# Reading a Binder Interface, One Replacement at a Time

The target is methionyl-tRNA formyltransferase from Alphaproteobacteria, possibly a single domain of it.

Target sequence: MKLVLMGTPAFVVPMFDAIYNVGHEILAVFTRGPKPVGRKQVLTKSPVHVWAESKNIPVFNRASEYNFSPDMVVVVSYGVILRDNVLSSAPCINIHPSDLPKYRGASPIKTAIYNGDAHSAVCLMQITAEMDAGDVYMRRAFDIGDDDTNDDIENRVSKIGTEMLTEYLANPAAYPPVAQTGTPTFTRKWTGADEIIDWSRGARAVHNQIRALGAGRTKINGTDVKILRTRIAQNGELEILQIQPAGKKPMDWKSFTNGLRGAEIKIGE

Starting binder, 80 residues: DEIDEYEKKFKKLLKKIKKKKGKFDKKDKKEFGKEIIELFDQMDEHQLYEVINRAKKSGDNLLEQLDVVFDLYEEYGYED

Predicted structure:
């Protein structure tokens, strides 16, 4: 098939690479433009951009540059609102990692983990002008473990989505559309303020916040810190495993507490 | 009713852009880009899609201005 691919983050790359290796003709790749990354704020091409260049595939950073007539447009975590010029040019499909109609929007993985869901799905579905409301062609359920992080689930979705896209693109006619049913729910826009820990929410909610967002921000003995990894102990209490004090490298909890030399540990202070 | 207020603000923005009639310099792009970001940041994603779709369906001759908004938002607005 002649395809246009649209996507940005690293977990999308294995899916697009599989499409390429099967022998589909990739006319273009659309991805977000270079953005500041890391502590040094270096302008960095997206993982999909780097991948597409490695295959000598034309890369476009603005959806307004779209001028193609493919057999299909494949979208995974692109994050740009598609306009009628794209939507009318070809069938458009999306890999959406939620059990639709749950978590329509840009951040279904984070939202499912933050809310403490134990189950989710990957949907291969039609893109229309209505956000994530199109018919579903394929659905694959998966479990979210108590300690799965956003990165863990992204990697799992990458593997499941690779299988789904490979199967679908080989024979789309084998997968008739199924309309979504039930009451939709939506993701929200996540900001840095969402990383601030409210300790009154309890151990499970704080654990889910940290594993969904990758960090929780708080004070410990007056020092600004990021809590990077936690678990729920057998007694139900939050156990801190990895921390990053302001201006320092990540360290295990034991190393941090040893540096306190027996002082009382005041979390959230 | 929150969506109604956002829709009103968005249509006002589209009409401001329409009044420029192609006299859209670099300073105008930055100013409208800032206004677009400020409005879009107030909305969650499903509210934004609803406001956009209402603007499309309104029967107003604003589709060209919607494209301008999307171009400016692509230039100034998307962050991950």
């Amino acid at each position: 098939m002649k395809l246009v691919l649209m996507g940005t983050p690293a977990f999308v790359v294995p899916m697009f690479d599989a499409i390429y290796n099967v022998g589909h003709e990739i006319l273009a790749v659309f991805t977000r433009g270079p953005k500041p990354v890391g502590r040094k704020q270096v302008l960095t091409k997206s993982p999909v951009h780097v991948w597409a260049e490695s295959k000598n595939i034309p890369v476009f950073n603005r959806a307004s540059e779209y001028n193609f007539s493919p057999d299909m447009v494949v979208v995974v975590s692109y994050g740009v609102i598609l306009r009628d010029n794209v939507l009318s040019s070809a069938p458009c499909i999306n890999i959406h990692p939620s059990d639709l109609p749950k978590y329509r929007g840009a951040s279904p993985i984070k939202t499912a983990i933050y809310n403490g869901d134990a189950h989710s799905a990957v949907c291969l579905m039609q893109i229309t002008a209505e956000m994530d409301a199109g018919d579903v062609y394929m659905r694959r359920a998966f479990d979210i473990g108590d300690d799965d992080t956003n990165d863990d689930i992204e990697n799992r979705v990458s593997k499941i989505g690779t299988e789904m896209l490979t199967e679908y693109l080989a024979n789309p006619a084998a997968y008739p559309p199924v309309a979504q049913t039930g009451t939709p729910t939506f993701t929200r826009k996540w900001t840095g303020a969402d990383e601030i820990i409210d300790w009154s929410r309890g151990a499970r909610a704080v654990h889910n916040q940290i594993r969904a967002l990758g960090a929780g921000r708080t004070k410990i003995n007056g020092t600004d810190v990021k809590i990077l990894r936690t678990r729920i102990a057998q007694n139900g209490e939050l156990e801190i495993l990895q921390i990053q004090p302001a201006g320092k490298k990540p360290m295990d909890w034991k190393s941090f507490t040893n540096g306190l030399r027996g002082a009382e540990i005041k979390i959230g202070e | 009713d929150e969506i109604d207020e956002y829709e009103k603000k968005f249509k006002k923005l589209l009409k401001k852009i329409k009044k420029k009639k192609g006299k859209f310099d670099k300073k105008d792009k930055k100013e409208f880009g800032k206004e677009i970001i400020e409005l879009f940041d107030q909305m969650d994603e499903h509210q934004l899609y609803e406001v956009i779709n209402r603007a499309k369906k309104s029967g107003d001759n604003l589709l060209e201005q919607l494209d301008v908004v999307f171009d400016l938002y692509e230039e100034y607005g998307y962050e991950d």

The structures here are computed models, and every effect on binding is a computed interface score, not a laboratory result.

## The middle of helix 3

The first candidate carries two replacements on the binder's helix 3, Glu45Asp and Gln47Glu. In the starting design, Glu45 packs against the target's Gly105, Ala106 and Met131, and its side chain hydrogen-bonds to the backbone of Ala106. Gln47 has no steady contact with the target.

Honestly, the Glu45Asp, Gln47Glu mutant looks like a step backward in the predictions, so the starting design remains the best design so far. Asp45 keeps the hydrogen bond to Ala106 and adds one to the target's Thr187, but it no longer packs on Ala106. Glu47 still touches nothing steadily. Elsewhere, the binder's Leu48 loses its packing on the target's Ile81, while Glu74, Glu75 and Tyr78 pick up contacts with Val80, Arg62 and Gly79. Aspartate is one carbon shorter than glutamate, so it may simply fill this spot less well, though the pair does not let us separate the two replacements.

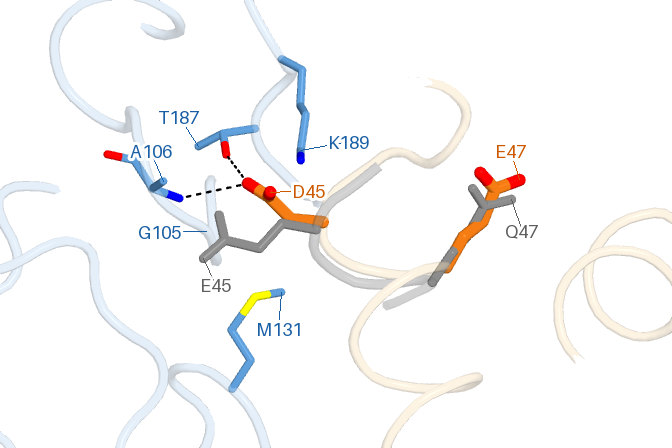
Glu45Asp and Gln47Glu in close-up, with the old side chains in gray, the new ones in orange, and the target's Gly105, Ala106, Met131, Thr187 and Lys189 in blue. Here and below, any dashes link polar atoms that lie close in one sampled model; some don't hold up in repeat predictions, and the text doesn't count them.

## Helix 4 and the C-terminal tail

The next candidate changes two neighbors on helix 4, Glu74Gln and Glu75Trp. Glu74 is a busy residue: it packs on the target's Arg62 and Ala63, its side chain hydrogen-bonds to the backbone of Ala63, and it forms a salt bridge with Arg83. Glu75 only grazes Arg62.

The Glu74Gln, Glu75Trp variant is predicted to engage the target far less strongly than the best design so far, which stays in place. The model offers no trustworthy placement for this binder, so there are no new contacts to read. One likely factor is charge: glutamine is close to glutamate in size but neutral, so it cannot form the salt bridge to Arg83. How much the tryptophan contributes is unknown.

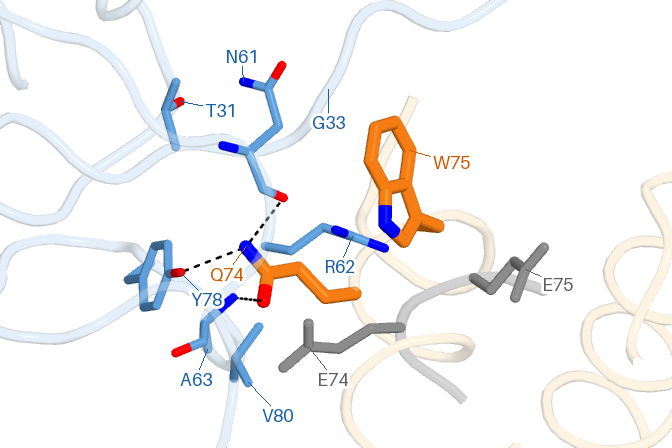
Glu74Gln and Glu75Trp in close-up, near the target's Arg62, Ala63 and Val80.

Now take His46Arg on helix 3 together with Tyr78Trp in the loop after helix 4. His46 packs on the target's Phe186. Tyr78 packs on Val80, hydrogen-bonds through its side chain to the backbone of Ile81, and uses its own backbone to hydrogen-bond to Arg32.

For the His46Arg, Tyr78Trp variant, predicted binding probably deteriorates, and by a wide margin; the best design so far does not change. Again the binding pose is too uncertain to describe contacts. Tryptophan is aromatic like tyrosine, but it is bulkier and has no hydroxyl group, so it may not replace Tyr78's side-chain contacts. The arginine could equally be to blame.

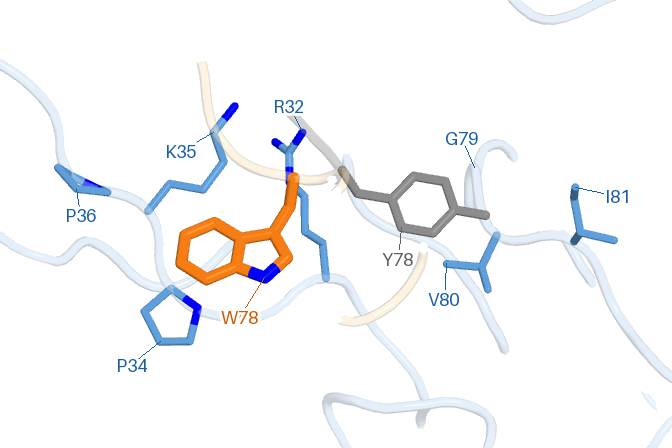
Tyr78Trp in close-up, near the target's Arg32, Val80 and Ile81.

The following candidate joins Asp67Gly and Glu74Gln, both on helix 4. Asp67 meets the target's Arg83 twice, with a backbone hydrogen bond and a side-chain salt bridge. Glu74 makes the contacts described above, including its own salt bridge to Arg83.

When you put Asp67Gly and Glu74Gln into the binder, predicted affinity for the target falls sharply, and the best design so far is kept. No reliable pose emerges. Both replacements remove a negative charge that faces the positively charged Arg83, which is a plausible reason for the drop. Glu74Gln has now appeared in two candidates with large predicted losses, but never alone.

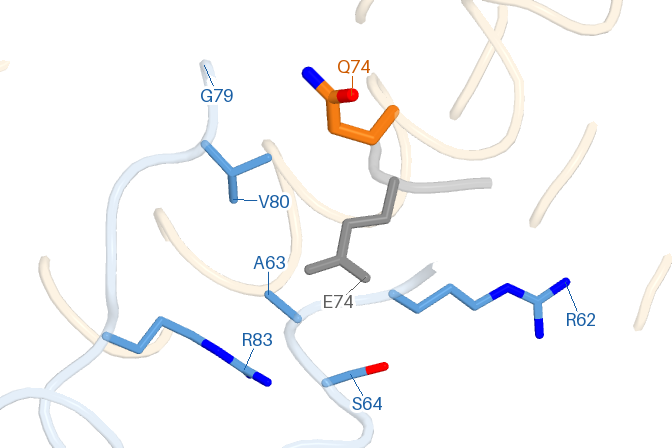
Glu74Gln in close-up, near the target's Arg62, Ala63 and Arg83.

## The far end of helix 3

Here a single replacement is tested, Lys56Glu. Lys56 lies toward the end of helix 3 and makes only light contact with the target's Asp84 and Ala129.

Introduced into the binder, Lys56Glu gives a predicted affinity that is severely compromised, so the best design so far stands. The model cannot place the altered binder with confidence. The probable reason is charge: lysine is positive and suits Asp84, whereas glutamate sets a negative group near another negative group. Because this replacement is alone, the predicted loss belongs to it, and it shows that a position with modest contacts can still matter.

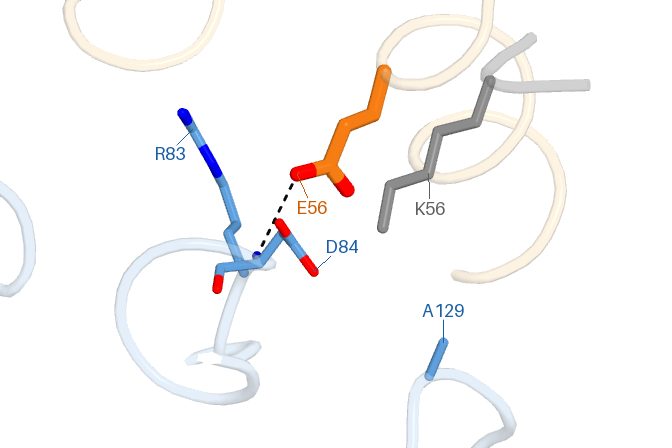
Lys56Glu in close-up, near the target's Arg83, Asp84 and Ala129.

## Away from the contact surface, and Phe70

Asp1Ser, at the very start of the chain, comes together with Leu63Arg on helix 4. Neither Asp1 nor Leu63 has a steady contact with the target.

Honestly, the Asp1Ser, Leu63Arg mutant looks like an improvement by the computed ranking, and it becomes the best design so far. Yet Ser1 and Arg63 do not touch the target steadily either, and in this model Asp67 even loses its salt bridge to Arg83. The contacts do not explain the predicted gain, and the two replacements cannot be told apart.

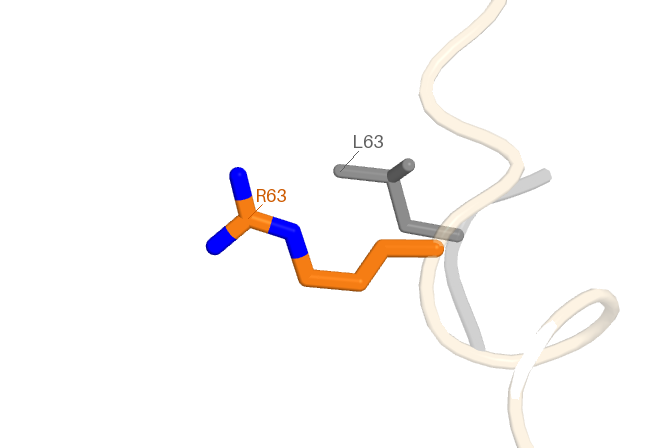
Leu63Arg in close-up; no target residue is close enough to be drawn.

On top of that design, the next candidate adds Phe70Leu on helix 4 and Glu79Asp in the tail. Phe70 packs on the target's Ile81 and Arg83. Glu79 lightly touches Arg32 and Lys35.

The Phe70Leu, Glu79Asp variant is predicted to engage the target about as strongly as the best design so far, which is not replaced. Leu70 still packs on Arg83 but not on Ile81, Asp79 has no steady contact, and Tyr78 stops packing on Val80. Leucine is smaller than phenylalanine and not aromatic, but it is still hydrophobic, which may be enough here. Since the replacements come as a pair, one could also be hiding the effect of the other.

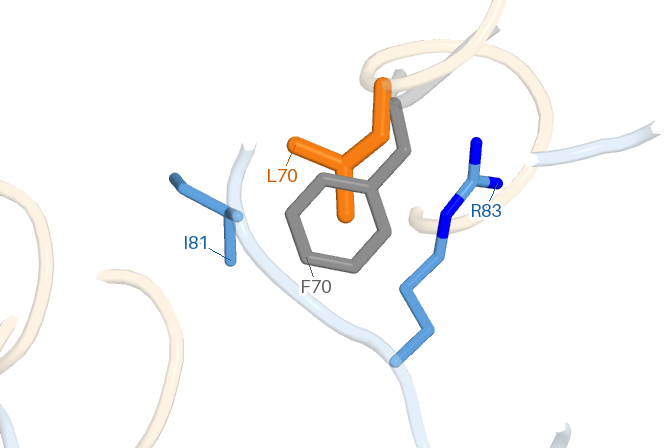
Phe70Leu in close-up, near the target's Ile81 and Arg83.

## The target-facing side of helix 3

Asn53Gln is tested alone. Asn53, on helix 3, uses its side chain to hydrogen-bond to the backbone of the target's Ala129.

For the Asn53Gln variant, predicted binding probably deteriorates, and the best design so far remains. Gln53 merely brushes Ala129, without the hydrogen bond. Farther away, Tyr78 packs on Lys35 and no longer on Val80. Glutamine carries the same amide group as asparagine on a side chain one carbon longer, so the extra length probably puts that group in the wrong place. This is a useful lesson: the right chemistry at the wrong length can still cost affinity, at least on paper.

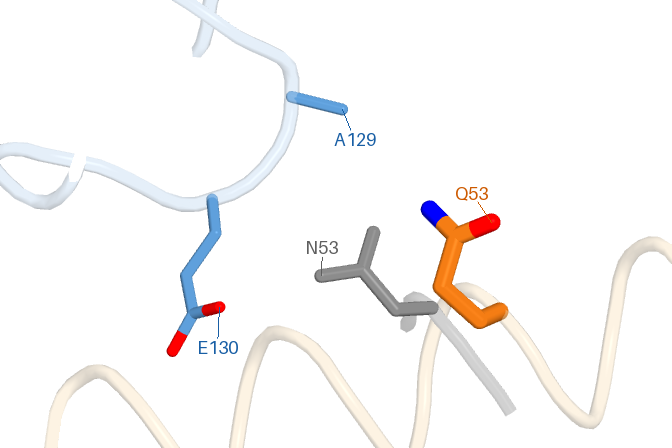
Asn53Gln in close-up, near the target's Ala129 and Glu130.

Another single replacement on the same helix is Leu48Ile. Leu48 has only a light contact with the target's Ile81.

When you put Leu48Ile into the binder, predicted affinity for the target rises, and this candidate becomes the best design so far. Ile48 still touches Ile81 lightly and now reaches Lys189 as well, also lightly. Isoleucine is as hydrophobic and as large as leucine but differs in shape, which may suit this spot a little better. The contacts are so slight that they explain the gain only in part.

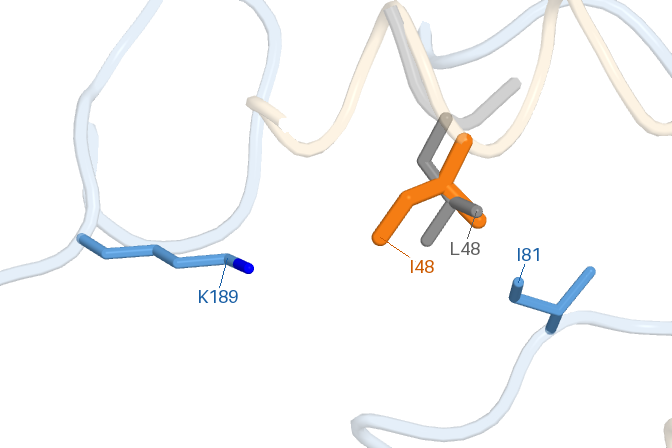
Leu48Ile in close-up, near the target's Ile81 and Lys189.

## Glu74 and its neighbors

Glu74Ile now tests position 74 alone. In the best design so far, Glu74 packs on the target's Arg62, Ala63 and Val80, hydrogen-bonds through its side chain to the backbone of Ala63, and forms a salt bridge with Arg83.

Introduced into the binder, Glu74Ile gives a predicted affinity that is badly compromised, and the best design so far is unchanged. No dependable pose is found. Isoleucine can pack, but it has neither a charge for Arg83 nor a polar group for the backbone of Ala63, and that is the likely reason. Here the large predicted loss can be assigned to position 74 itself.

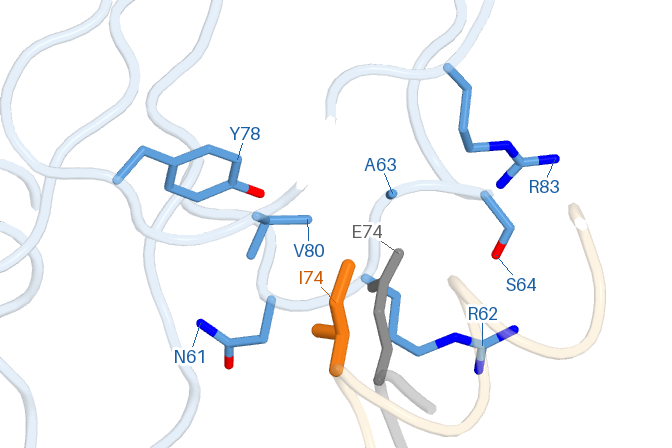
Glu74Ile in close-up, near the target's Arg62, Ala63, Val80 and Arg83.

The next candidate pairs Glu75Arg on helix 4 with Tyr78Gln in the tail. Glu75 grazes the target's Arg62, and Tyr78 packs on Arg32.

Honestly, the Glu75Arg, Tyr78Gln mutant looks like a step backward in the predictions, so the best design so far holds its place. Neither Arg75 nor Gln78 keeps a steady contact. Glutamine has no aromatic ring to lay against Arg32, which may account for part of the loss, but the share due to Glu75Arg is unknown.

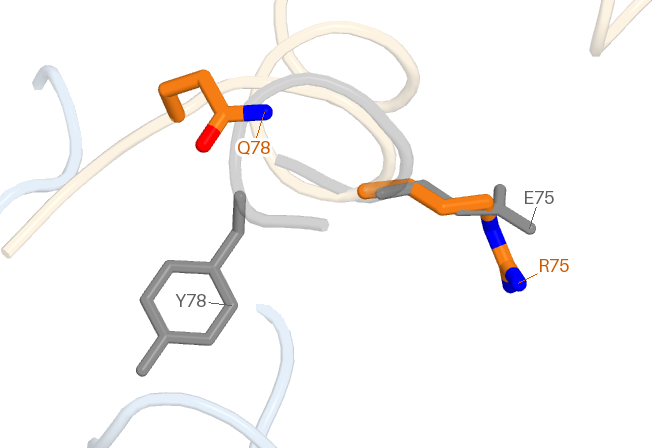
Tyr78Gln and Glu75Arg in close-up, with the old binder laid onto the new pose; no target residue is close enough to be drawn.

Asp67Asn and Glu74Ile then come together on helix 4. Asp67 forms a salt bridge with the target's Arg83, and Glu74 has the same rich set of contacts as before.

The Asp67Asn, Glu74Ile variant is predicted to engage the target far less strongly than the best design so far, which survives. Once more the pose is not reliable enough to read. Glu74Ile alone already brings a large predicted loss, so it could be sufficient here; this pair does not reveal what Asp67Asn adds.

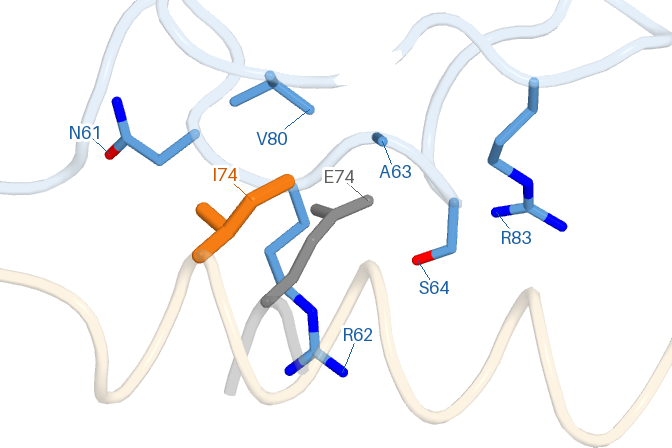
Glu74Ile in close-up, near the target's Arg62, Ala63, Val80 and Arg83.

## Loops between helices, and Asp67

This candidate places one replacement in each of two loops, Lys21Gly and Asp44Gln. Neither Lys21 nor Asp44 has a steady contact with the target.

For the Lys21Gly, Asp44Gln variant, predicted binding probably improves, and it becomes the best design so far. Gly21 remains out of contact, while Gln44 lightly touches the target's Thr187 and Lys189. Glutamine is longer than aspartate and still polar, which may help it reach these two residues. That is a modest clue, and it does not prove that Gln44 deserves the credit over Gly21.

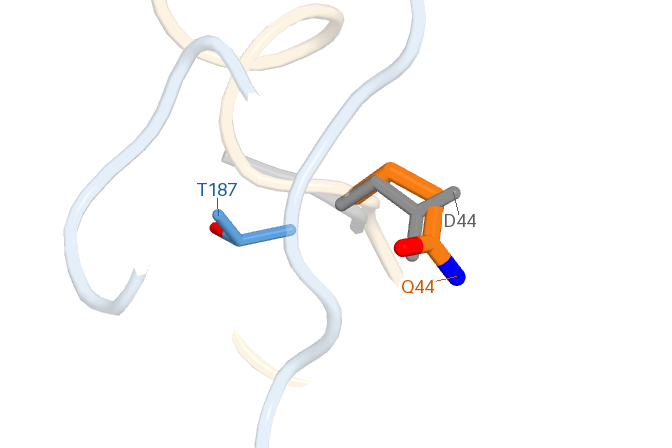
Asp44Gln in close-up, near the target's Thr187.

Asp67Asn now stands alone. Asp67, on helix 4, holds a salt bridge to the target's Arg83.

When you put Asp67Asn into the binder, predicted affinity for the target roughly holds, and the best design so far is not replaced. Asn67 only skims Arg83, and His46 loses its packing on Met131. Asparagine is neutral, so the salt bridge goes, but the binder's Asp71 also pairs with Arg83 in the best design so far, which may soften the loss.

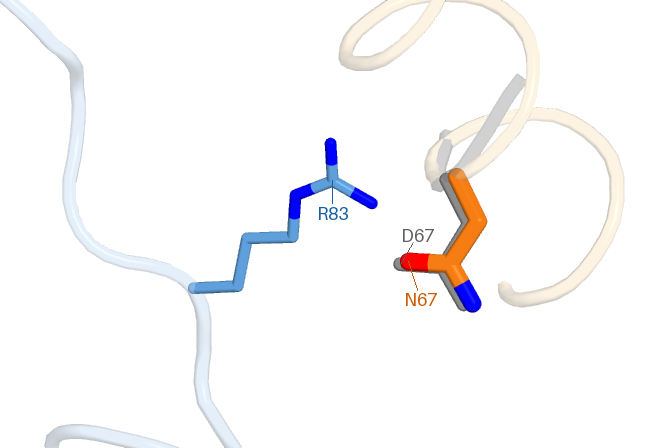
Asp67Asn in close-up, near the target's Arg83.

Lys19Ala on helix 1 and Phe24Leu in the loop that follows make up the next candidate. Neither Lys19 nor Phe24 has a steady contact with the target.

Introduced into the binder, Lys19Ala and Phe24Leu give a predicted affinity that is more or less conserved, and the best design so far stays. Ala19 and Leu24 also make no steady contact, so a small effect is unsurprising.

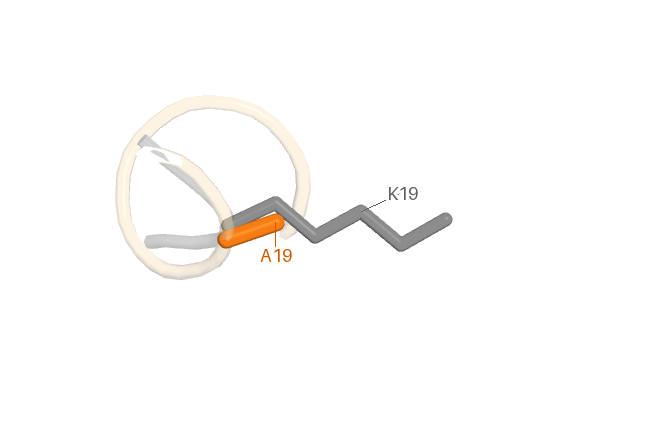
Lys19Ala in close-up; no target residue is close enough to be drawn.

## Glu45 and Lys56 together

The last candidate returns to helix 3 with Glu45Met and Lys56Arg. Glu45 packs on the target's Gly105, Ala106 and Met131 and hydrogen-bonds through its side chain to the backbone of Ala106. Lys56 forms a salt bridge with Asp84.

Honestly, the Glu45Met, Lys56Arg mutant looks like a step backward in the predictions, and the best design so far is retained. Met45 turns to Ile81 and Lys189, Arg56 only grazes Ala129, and His46 loses Met131. Gln44 gains contacts with Arg188 and Lys189, and Glu74 gains a hydrogen bond to the backbone of Ser64, but these do not make up the difference. Methionine is nonpolar and cannot replace the hydrogen bond to Ala106, a probable part of the loss. Arginine keeps the positive charge, yet the salt bridge to Asp84 is absent from the model.

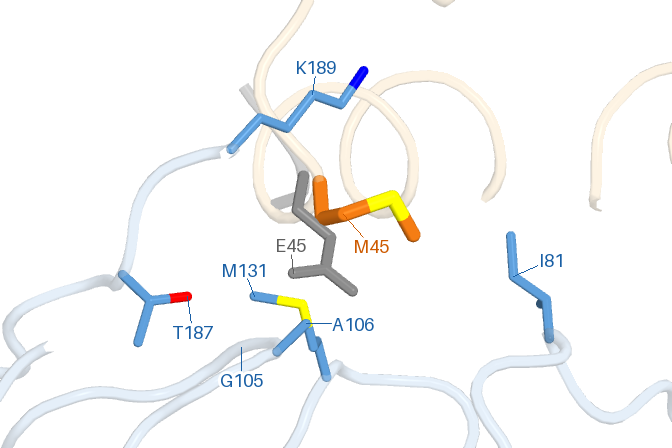
Glu45Met in close-up, near the target's Ile81, Gly105, Ala106, Met131 and Lys189.

## The overall best design

The overall best is the candidate that added Lys21Gly and Asp44Gln. It also carries Asp1Ser, Leu63Arg and Leu48Ile, and its predicted binding is far stronger than that of the starting design.

Final binder: SEIDEYEKKFKKLLKKIKKKGGKFDKKDKKEFGKEIIELFDQMQEHQIYEVINRAKKSGDNLREQLDVVFDLYEEYGYED

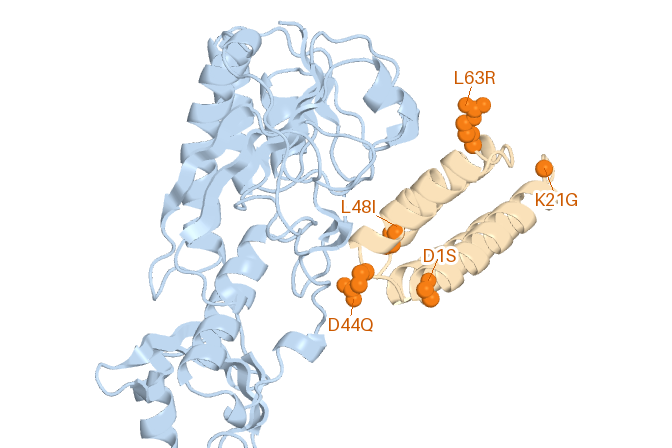
The whole final complex, with the target in pale blue, the binder in pale orange, and the side chains that differ from the start as orange spheres.

## What this target wants from a binder

The predictions favor an acid at position 74, where the binder meets Arg62, Ala63 and Arg83. Isoleucine alone brings a large predicted loss, and glutamine appears only in pairs that fare just as badly. Position 56 wants a positive charge near Asp84: glutamate is strongly disfavored, and arginine is no proven substitute for lysine. Position 53 wants asparagine, whose length suits the backbone of Ala129 better than glutamine's.

Glutamate looks best at position 45, and tyrosine at position 78, though every alternative there was tried in a pair, so some doubt remains. Position 48 favors a hydrophobic side chain, with isoleucine ahead of leucine. Position 70 seems to tolerate leucine in place of phenylalanine, and position 67 tolerates asparagine.

Avoid, then, placing a negative charge beside Asp84 or giving up the one at position 74. Do not ignore residues outside the interface either: two of the predicted gains involve positions with little or no contact, for reasons the models do not show.